Sequence variants of a minibinder against a glutathione transferase

The target was a glutathione transferase of the NPAAA clade.

Target sequence: MSLQLVLLIKNIVGVSWKSVFTVDEKEREKNVAETYEGLQFLENEIKEKKFFGGEELGLVDITAVYVAYWIPLVQEIAGLELLTTEKFPNLYRWTQEFVNHPIVKESLPPRDPVFAFFKGRYEGLLASK

Starting binder sequence: SLTPQERRDRATRRIIRSLRAAAIETLPRPDFSGDAGDAAPDRVLGENVAEFLRAQQAVREAQ

The two are predicted to dock like this:
């Protein structure tokens, strides 16, 4: 797998995290914009494909697990609209196909405990400003 | 012995679980700004990625 693609995916996850866990508005807006740029690239790459690897999971899909699992979760915590059907319809569909794949589903943590943990961390961050 | 497909599935589970463990057990996110190298946990990730690629090639050659 290309090193450039791995670095792109890691960057998308990083800036999406900073879009949620940064209280400075200007820094948050910058990270949101960078998140959109990365998601648009992935949207273009997943267009008309079930997975990035085609009909079966490829390495790009697997390394992008943070995009499929994290961004929907953290955007809900913060009430942001980052990865939505309206903005990125093919990528959003991909997240649903990916997390429901049998091998992926058995390997991902249950959403509710993870959501509760990071929601609490987020609320604590806001209270401590 | 495992088939190439079973090896690919095993590597897939290991990669996802390695990424899950890092994501759940730590608050710091990956920071790619100015960083070109892998951290020590990334060596284990790199080994599982290499196993996946070898297994995937074997699956395709068996088709």
């Amino acid at each position: 797998m290309s090193l450039q693609l791995v670095l792109l995916i890691k960057n998308i996850v990083g800036v999406s995290w900073k879009s949620v866990f940064t209280v400075d508005e200007k820094e948050r807006e910058k990270n949101v914009a960078e998140t959109y740029e990365g998601l648009q690239f992935l949207e273009n790459e997943i267009k008309e494909k079930k997975f990035f690897g085609g009909e079966e999971l490829g390495l790009v899909d697997i390394t992008a697990v943070y995009v499929a699992y994290w961004i929907p979760l953290v955007q809900e915590i913060a009430g942001l609209e980052l990865l939505t059907t309206e903005k990125f319809p093919n990528l959003y569909r991909w997240t649903q196909e990916f997390v429901n794949h049998p091998i992926v589903k058995e390997s991902l943590p249950p959403r509710d405990p993870v959501f509760a943990f990071f929601k609490g961390r987020y609320e604590g961050l806001l209270a401590s400003k | 012995s495992l088939t190439p497909q079973e090896r690919r599935d095993r590597a897939t589970r290991r990669i996802i679980r390695s990424l899950r463990a890092a994501a759940i057990e730590t608050l710091p996110r990956p920071d790619f700004s100015g960083d070109a190298g892998d951290a020590a946990p990334d060596r284990v990730l790199g080994e599982n990625v290499a196993e996946f690629l070898r297994a995937q090639q074997a699956v395709r050659e068996a088709q």

All structures and binding outcomes described here were predicted, not measured.

Step 1 changed binder arginine 20 to lysine and threonine 26 to leucine in the first helix, and leucine 53 to isoleucine in the second. The starting design, the initial reference, could not be placed reliably on the target. Modeling suggested that the binder lost affinity upon these changes, and they were dropped. The variant also lacked a reliable placement, so no contacts explained the loss.

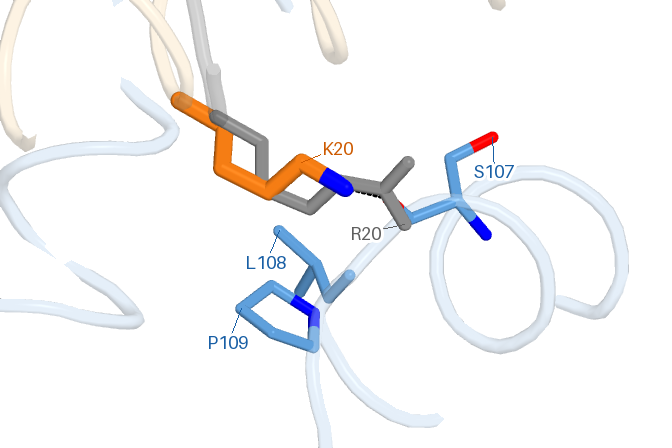
Arginine 20 (gray, old) to lysine (orange, new), with target Ser107, Leu108 and Pro109 (blue). Throughout, dashed lines are the polar contacts of just the one model drawn; only those that persist from model to model count as bonds in the text.

Step 2 changed only arginine 20, whose contacts were unknown, to glutamine. With this change, affinity was expected to increase, and the variant became the reference. Gln20 hydrogen-bonded to target Trp70 and lay against Trp70, Leu108 and Pro109. This largely nonpolar patch probably accepted a neutral side chain more readily than a positive charge.

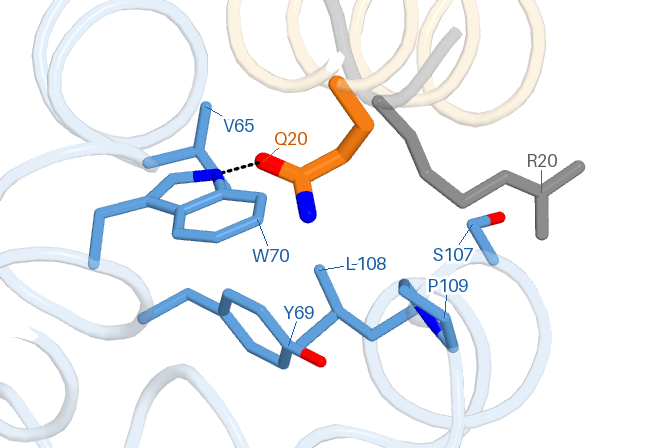
Arginine 20 to glutamine, with target Trp70, Leu108 and Pro109.

Step 3 changed aspartate 9 to glycine and leucine 19 to phenylalanine in the first helix. Asp9 had touched target Ile103, and Leu19 target Thr63 and Val65. Owing to these changes, the predicted interaction was undermined, and the reference stood. No dependable binding mode remained. Glycine may have loosened the helix or phenylalanine crowded the interface, but neither was tested alone.

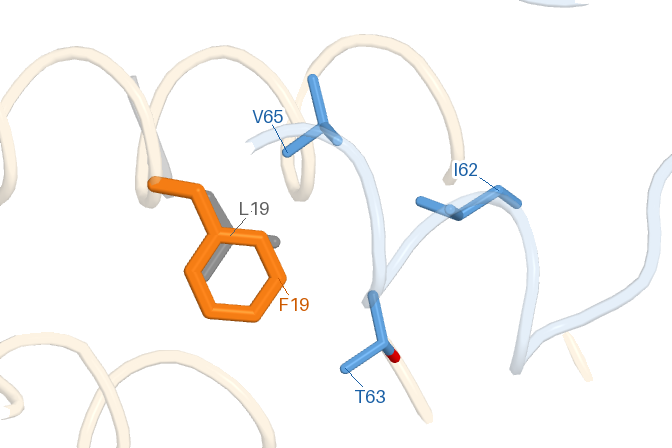
Leucine 19 to phenylalanine, with target Ile62, Thr63 and Val65.

Step 4 changed glutamine 56 to leucine in the second helix, where Gln56 had hydrogen-bonded to the backbone of target Leu57. Modeling suggested a large loss of affinity, and glutamine was kept. The variant's position on the target was uncertain. A leucine side chain cannot form hydrogen bonds, so this site probably needed a polar group.

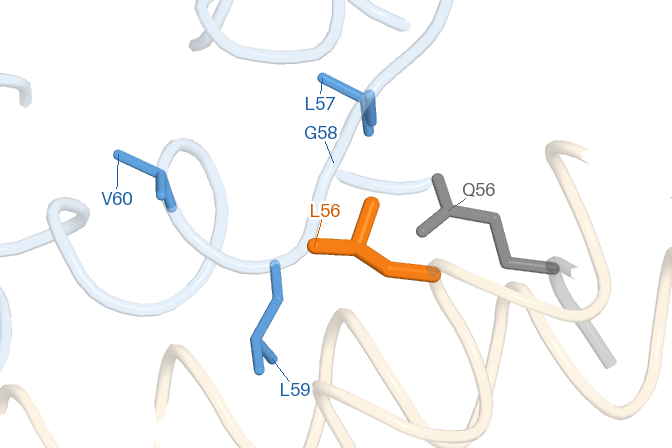
Glutamine 56 to leucine, overlaid on the reference pose, with target Leu57 and Gly58.

Step 5 changed arginine 8 to glutamine and valine 59 to glutamate. Arg8, in the first helix, had formed a salt bridge with target Glu56, while Val59, in the second, had no persistent partner. Affinity was expected to fall sharply, and both changes were discarded. The complex was no longer well defined. Loss of the charge pair was a plausible cause, although the added glutamate could have contributed.

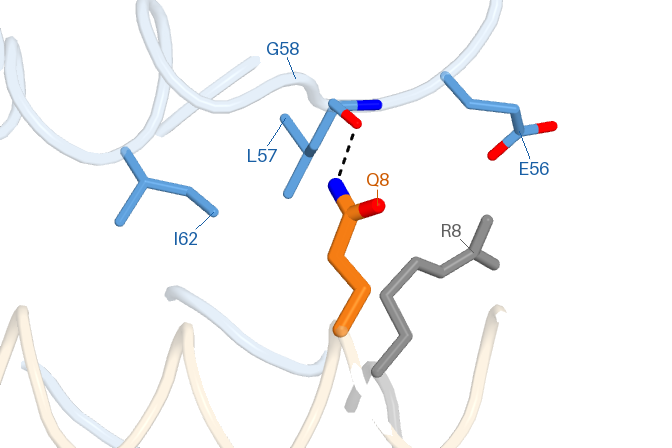
Arginine 8 to glutamine, with target Glu56 and Leu57.

Step 6 changed glutamine 20 to tyrosine, replacing a residue that touched target Trp70, Leu108 and Pro109. The modeled interaction was essentially undisturbed, and the reference stayed. Tyr20 kept those neighbors and added target Tyr69 but lost the hydrogen bond, while binder Ile16 reached target Leu108 and binder Arg17 engaged target Glu106 and Ser107. These gains may have offset any cost of the larger ring.

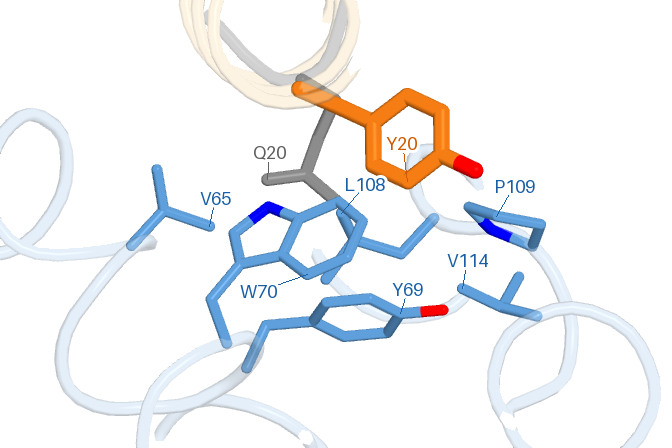
Glutamine 20 to tyrosine, with target Tyr69, Trp70, Leu108 and Pro109.

Step 7 changed proline 28 to serine at the end of the first helix, where Pro28 had rested on target Phe118. Modeling suggested that the binder gained affinity, and serine was carried forward. Ser28 met target Phe117, and binder Arg29 gained a backbone hydrogen bond to target Arg121, although Gln20 lost its packing against target Trp70. Removing the rigid proline probably let the helix end settle more favorably.

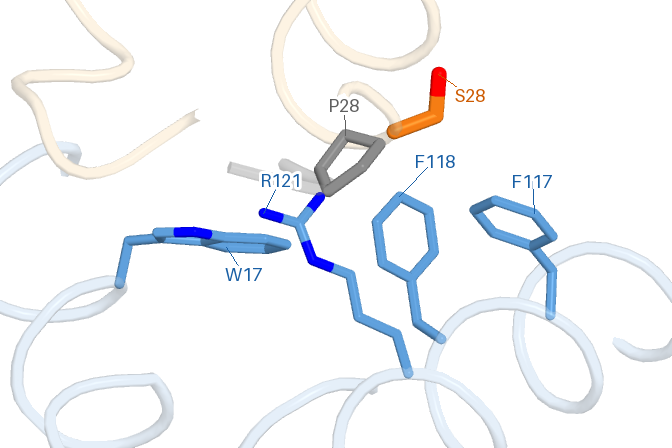
Proline 28 to serine, with target Phe117, Phe118 and Arg121.

Step 8 changed phenylalanine 32 to proline and glutamine 56 to glutamate. Phe32, in the connecting loop, had contacted target Trp17, and Gln56 now only grazed target Leu57 and Gly58. Affinity was expected to stay about level, and neither change was adopted. Pro32 and binder Leu27 met target Phe21, while Glu56 kept the same light contacts. Unlike leucine, glutamate may have preserved the polarity this site needed.

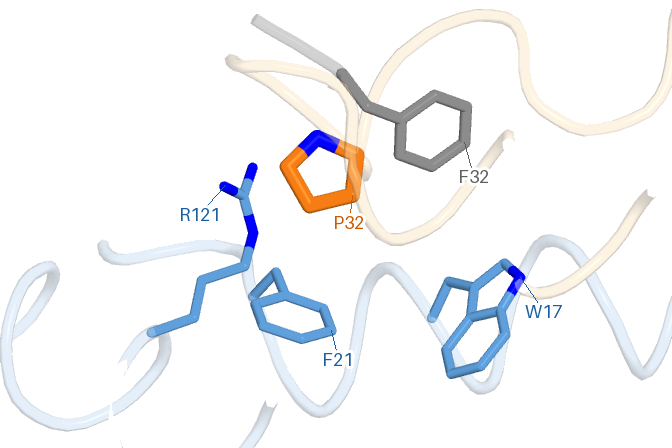
Phenylalanine 32 to proline, with target Trp17 and Phe21.

Step 9 changed isoleucine 16 to lysine in the middle of the first helix, where Ile16 had sat against target Val104 and Ser107. The predicted interaction was severely undermined, and isoleucine was retained. The variant found no convincing placement, probably because a charged group was costly to bury in a space suited to hydrocarbon.

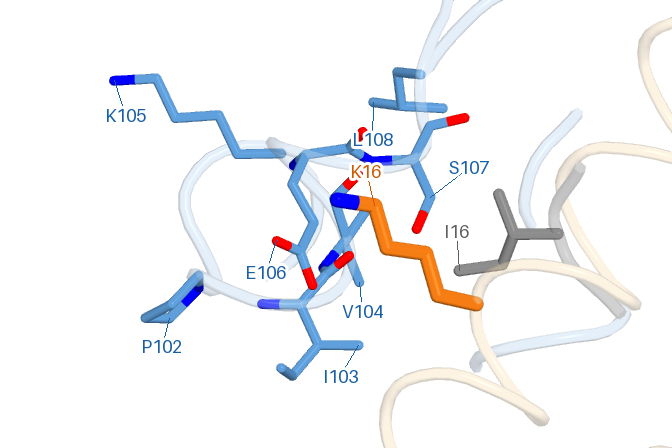
Isoleucine 16 to lysine, overlaid on the reference pose, with target Val104 and Ser107.

Step 10 changed serine 28, which touched target Phe117, to valine. Modeling suggested that the binder retained its affinity, and serine stayed. Val28 contacted target Phe118 and made a backbone hydrogen bond to Arg121, while binder Thr26 and Leu27 reached target Trp17 and Phe21, respectively. The absence of proline seemed to matter more than the particular side chain.

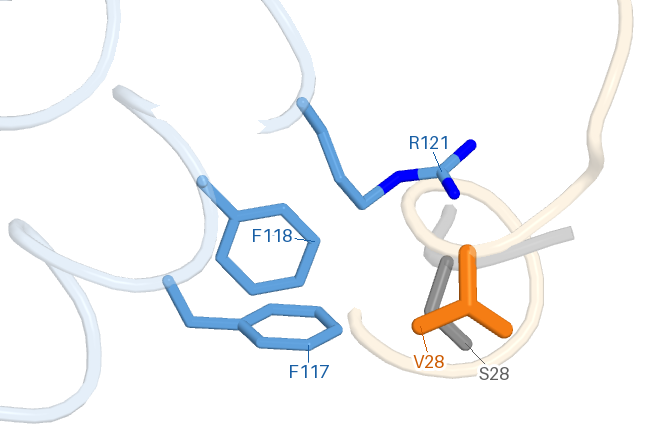
Serine 28 to valine, with target Phe117, Phe118 and Arg121.

Step 11 changed phenylalanine 32, lying against target Trp17, to tyrosine. Affinity was expected to hold steady, and the reference was unchanged. Tyr32 kept the same contact, so the added hydroxyl apparently contributed little.

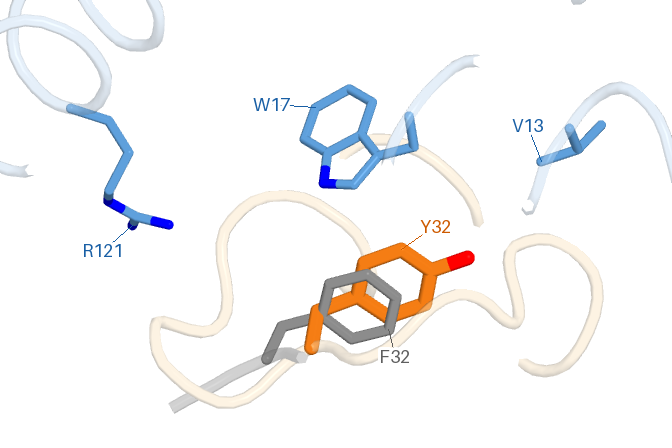
Phenylalanine 32 to tyrosine, with target Val13 and Trp17.

Step 12 again changed glutamine 20 to tyrosine, now with binder Ser28 present. Gln20 had hydrogen-bonded to target Trp70 and touched Leu108 and Pro109. The predicted interaction was weakened, and glutamine remained. Tyr20 hydrogen-bonded to target Tyr69 and kept Pro109 but lost Trp70 and Leu108, while binder Leu19 and Ala23 met target Tyr66. The contrast with step 6 suggested that the ring's fit depended on the surrounding sequence.

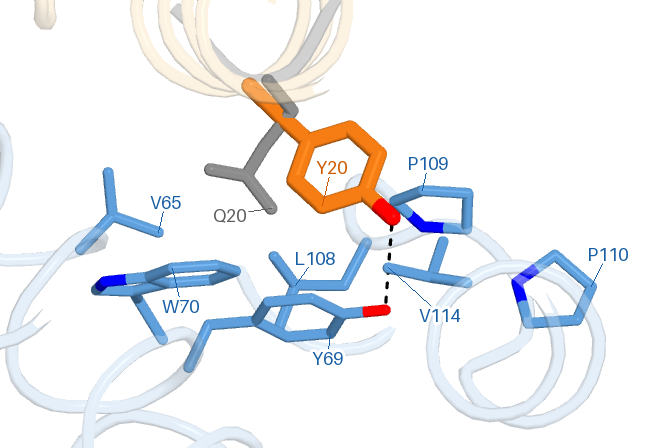
Glutamine 20 to tyrosine, with target Tyr69, Trp70 and Pro109.

Step 13 changed proline 30 to tyrosine in the loop, where Pro30 had only brushed target Arg121. Modeling suggested that the binder lost affinity, and proline was kept. Tyr30 made similarly slight contact, and binder Leu27 and Phe32 gained packing against target Phe21. The contacts did not explain the loss.

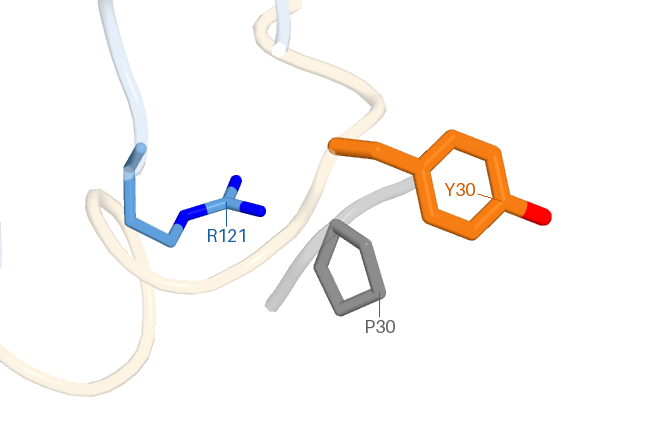
Proline 30 to tyrosine, with target Arg121.

Step 14 changed glycine 37 to leucine and proline 41 to isoleucine in the second helix. Gly37 had lightly touched target Lys10 and Val13, and Pro41 had no consistent contact. With these changes, affinity was expected to increase greatly, and both entered the reference. Leu37 rested on target Val13. Binder Ile41 and Asp38 lay against target Lys10, which also formed a salt bridge with binder Asp42. Replacing two poor helix formers probably steadied the helix while adding nonpolar surface, though their shares were not separated.

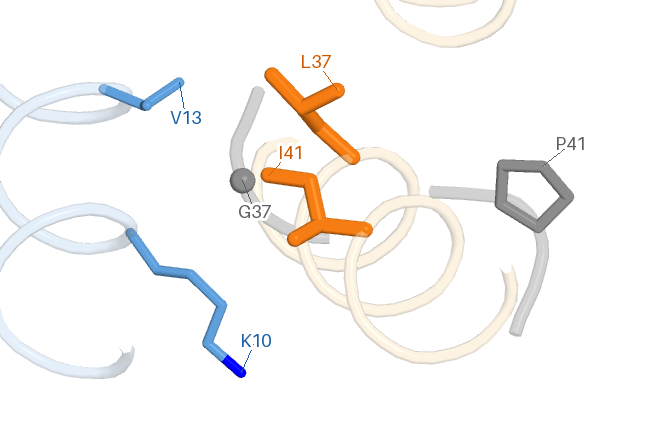
Glycine 37 to leucine and proline 41 to isoleucine, with target Lys10 and Val13.

Step 15 changed glutamine 20 to leucine. Gln20 had touched target Val65, Tyr69, Leu108 and Pro109 and hydrogen-bonded to Trp70. The computed interaction was largely undisturbed, and the reference stood. Leu20 contacted target Val65, Tyr66, Tyr69 and Pro109, and binder Leu19 gained contacts with target Ile62 and Tyr66. Nonpolar packing could apparently substitute for the hydrogen bond.

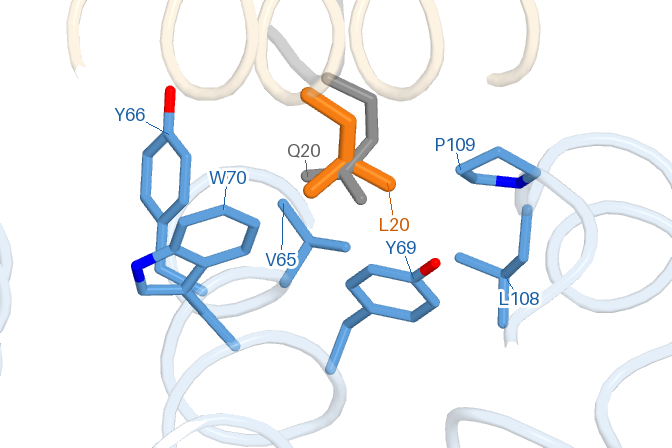
Glutamine 20 to leucine, with target Val65, Tyr66, Tyr69 and Pro109.

Step 16 changed phenylalanine 32 to proline in the loop, and glycine 34 to isoleucine and leucine 53 to aspartate in the second helix. Only Phe32 had a steady partner, target Trp17. Modeling suggested that the binder gained affinity, and all three changes were carried forward. Ile34 nestled against target Gly14, Trp17 and Lys18, and binder Gln56 regained its hydrogen bond to target Leu57. Pro32 and Asp53 made no lasting contact, which made Ile34 a plausible contributor, but it was not tested alone.

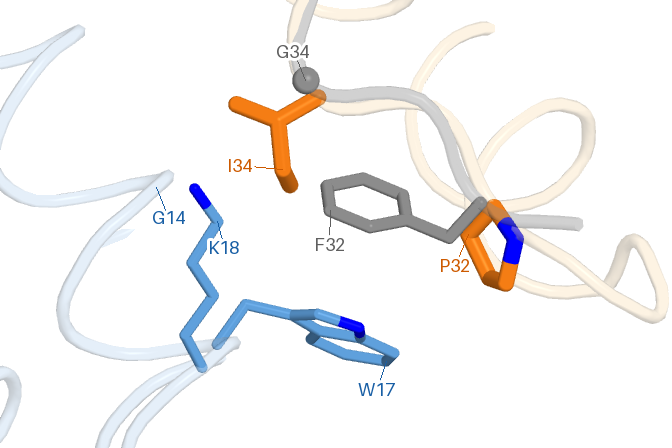
Glycine 34 to isoleucine and phenylalanine 32 to proline, with target Gly14, Trp17 and Lys18.

Step 17 changed serine 28 to leucine. Ser28 had touched target Phe117 and made a backbone hydrogen bond to Arg121. Affinity was expected to remain about the same, and serine was retained. Leu28 kept both contacts and added target Phe118, while binder Leu27 gained a backbone hydrogen bond to target Arg121. As with valine, extra bulk appeared to offer little.

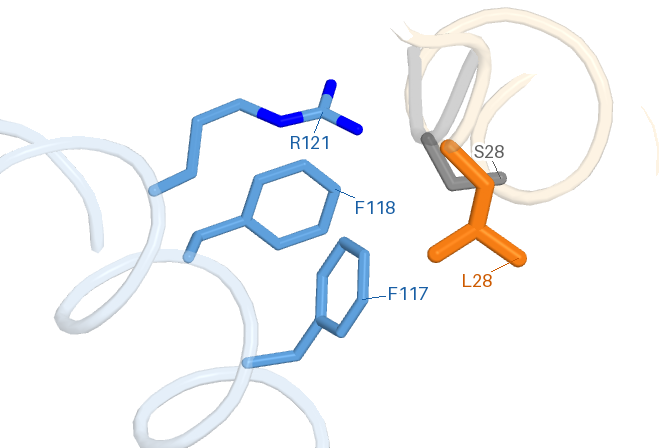
Serine 28 to leucine, with target Phe117, Phe118 and Arg121.

The variant from step 16 ranked best overall, with predicted binding far better than that of the starting design. It carried Gln20, Ser28, Pro32, Ile34, Leu37, Ile41 and Asp53.

Final binder sequence: SLTPQERRDRATRRIIRSLQAAAIETLSRPDPSIDALDAAIDRVLGENVAEFDRAQQAVREAQ

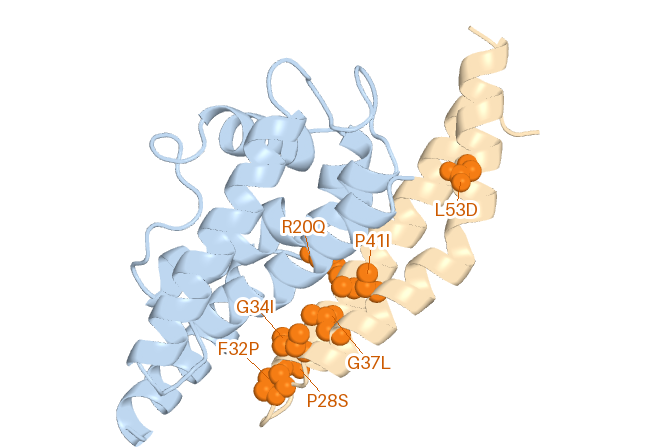
The final complex, with the target pale blue, the binder pale orange and side chains differing from the start as orange spheres.

The predictions favored a binder that engaged this target with both helices. On the first, they favored aliphatic residues at positions 16 and 19, facing target Val104 and Val65, and probably a positive charge at 8 opposite target Glu56. Position 20 suited an uncharged, medium-sized residue such as glutamine or leucine, and position 28 accepted serine, valine or leucine. On the second helix, they favored nonpolar side chains at 34, 37 and 41 against target Trp17, Val13 and Lys10, with binder Asp42 pairing with that lysine, and a polar residue at 56 near the backbone of target Leu57. They disfavored lysine at 16, arginine and sometimes tyrosine at 20, proline at 28, tyrosine at 30 and leucine at 56. Combined changes also argued, less directly, against glycine or proline elsewhere in the helices.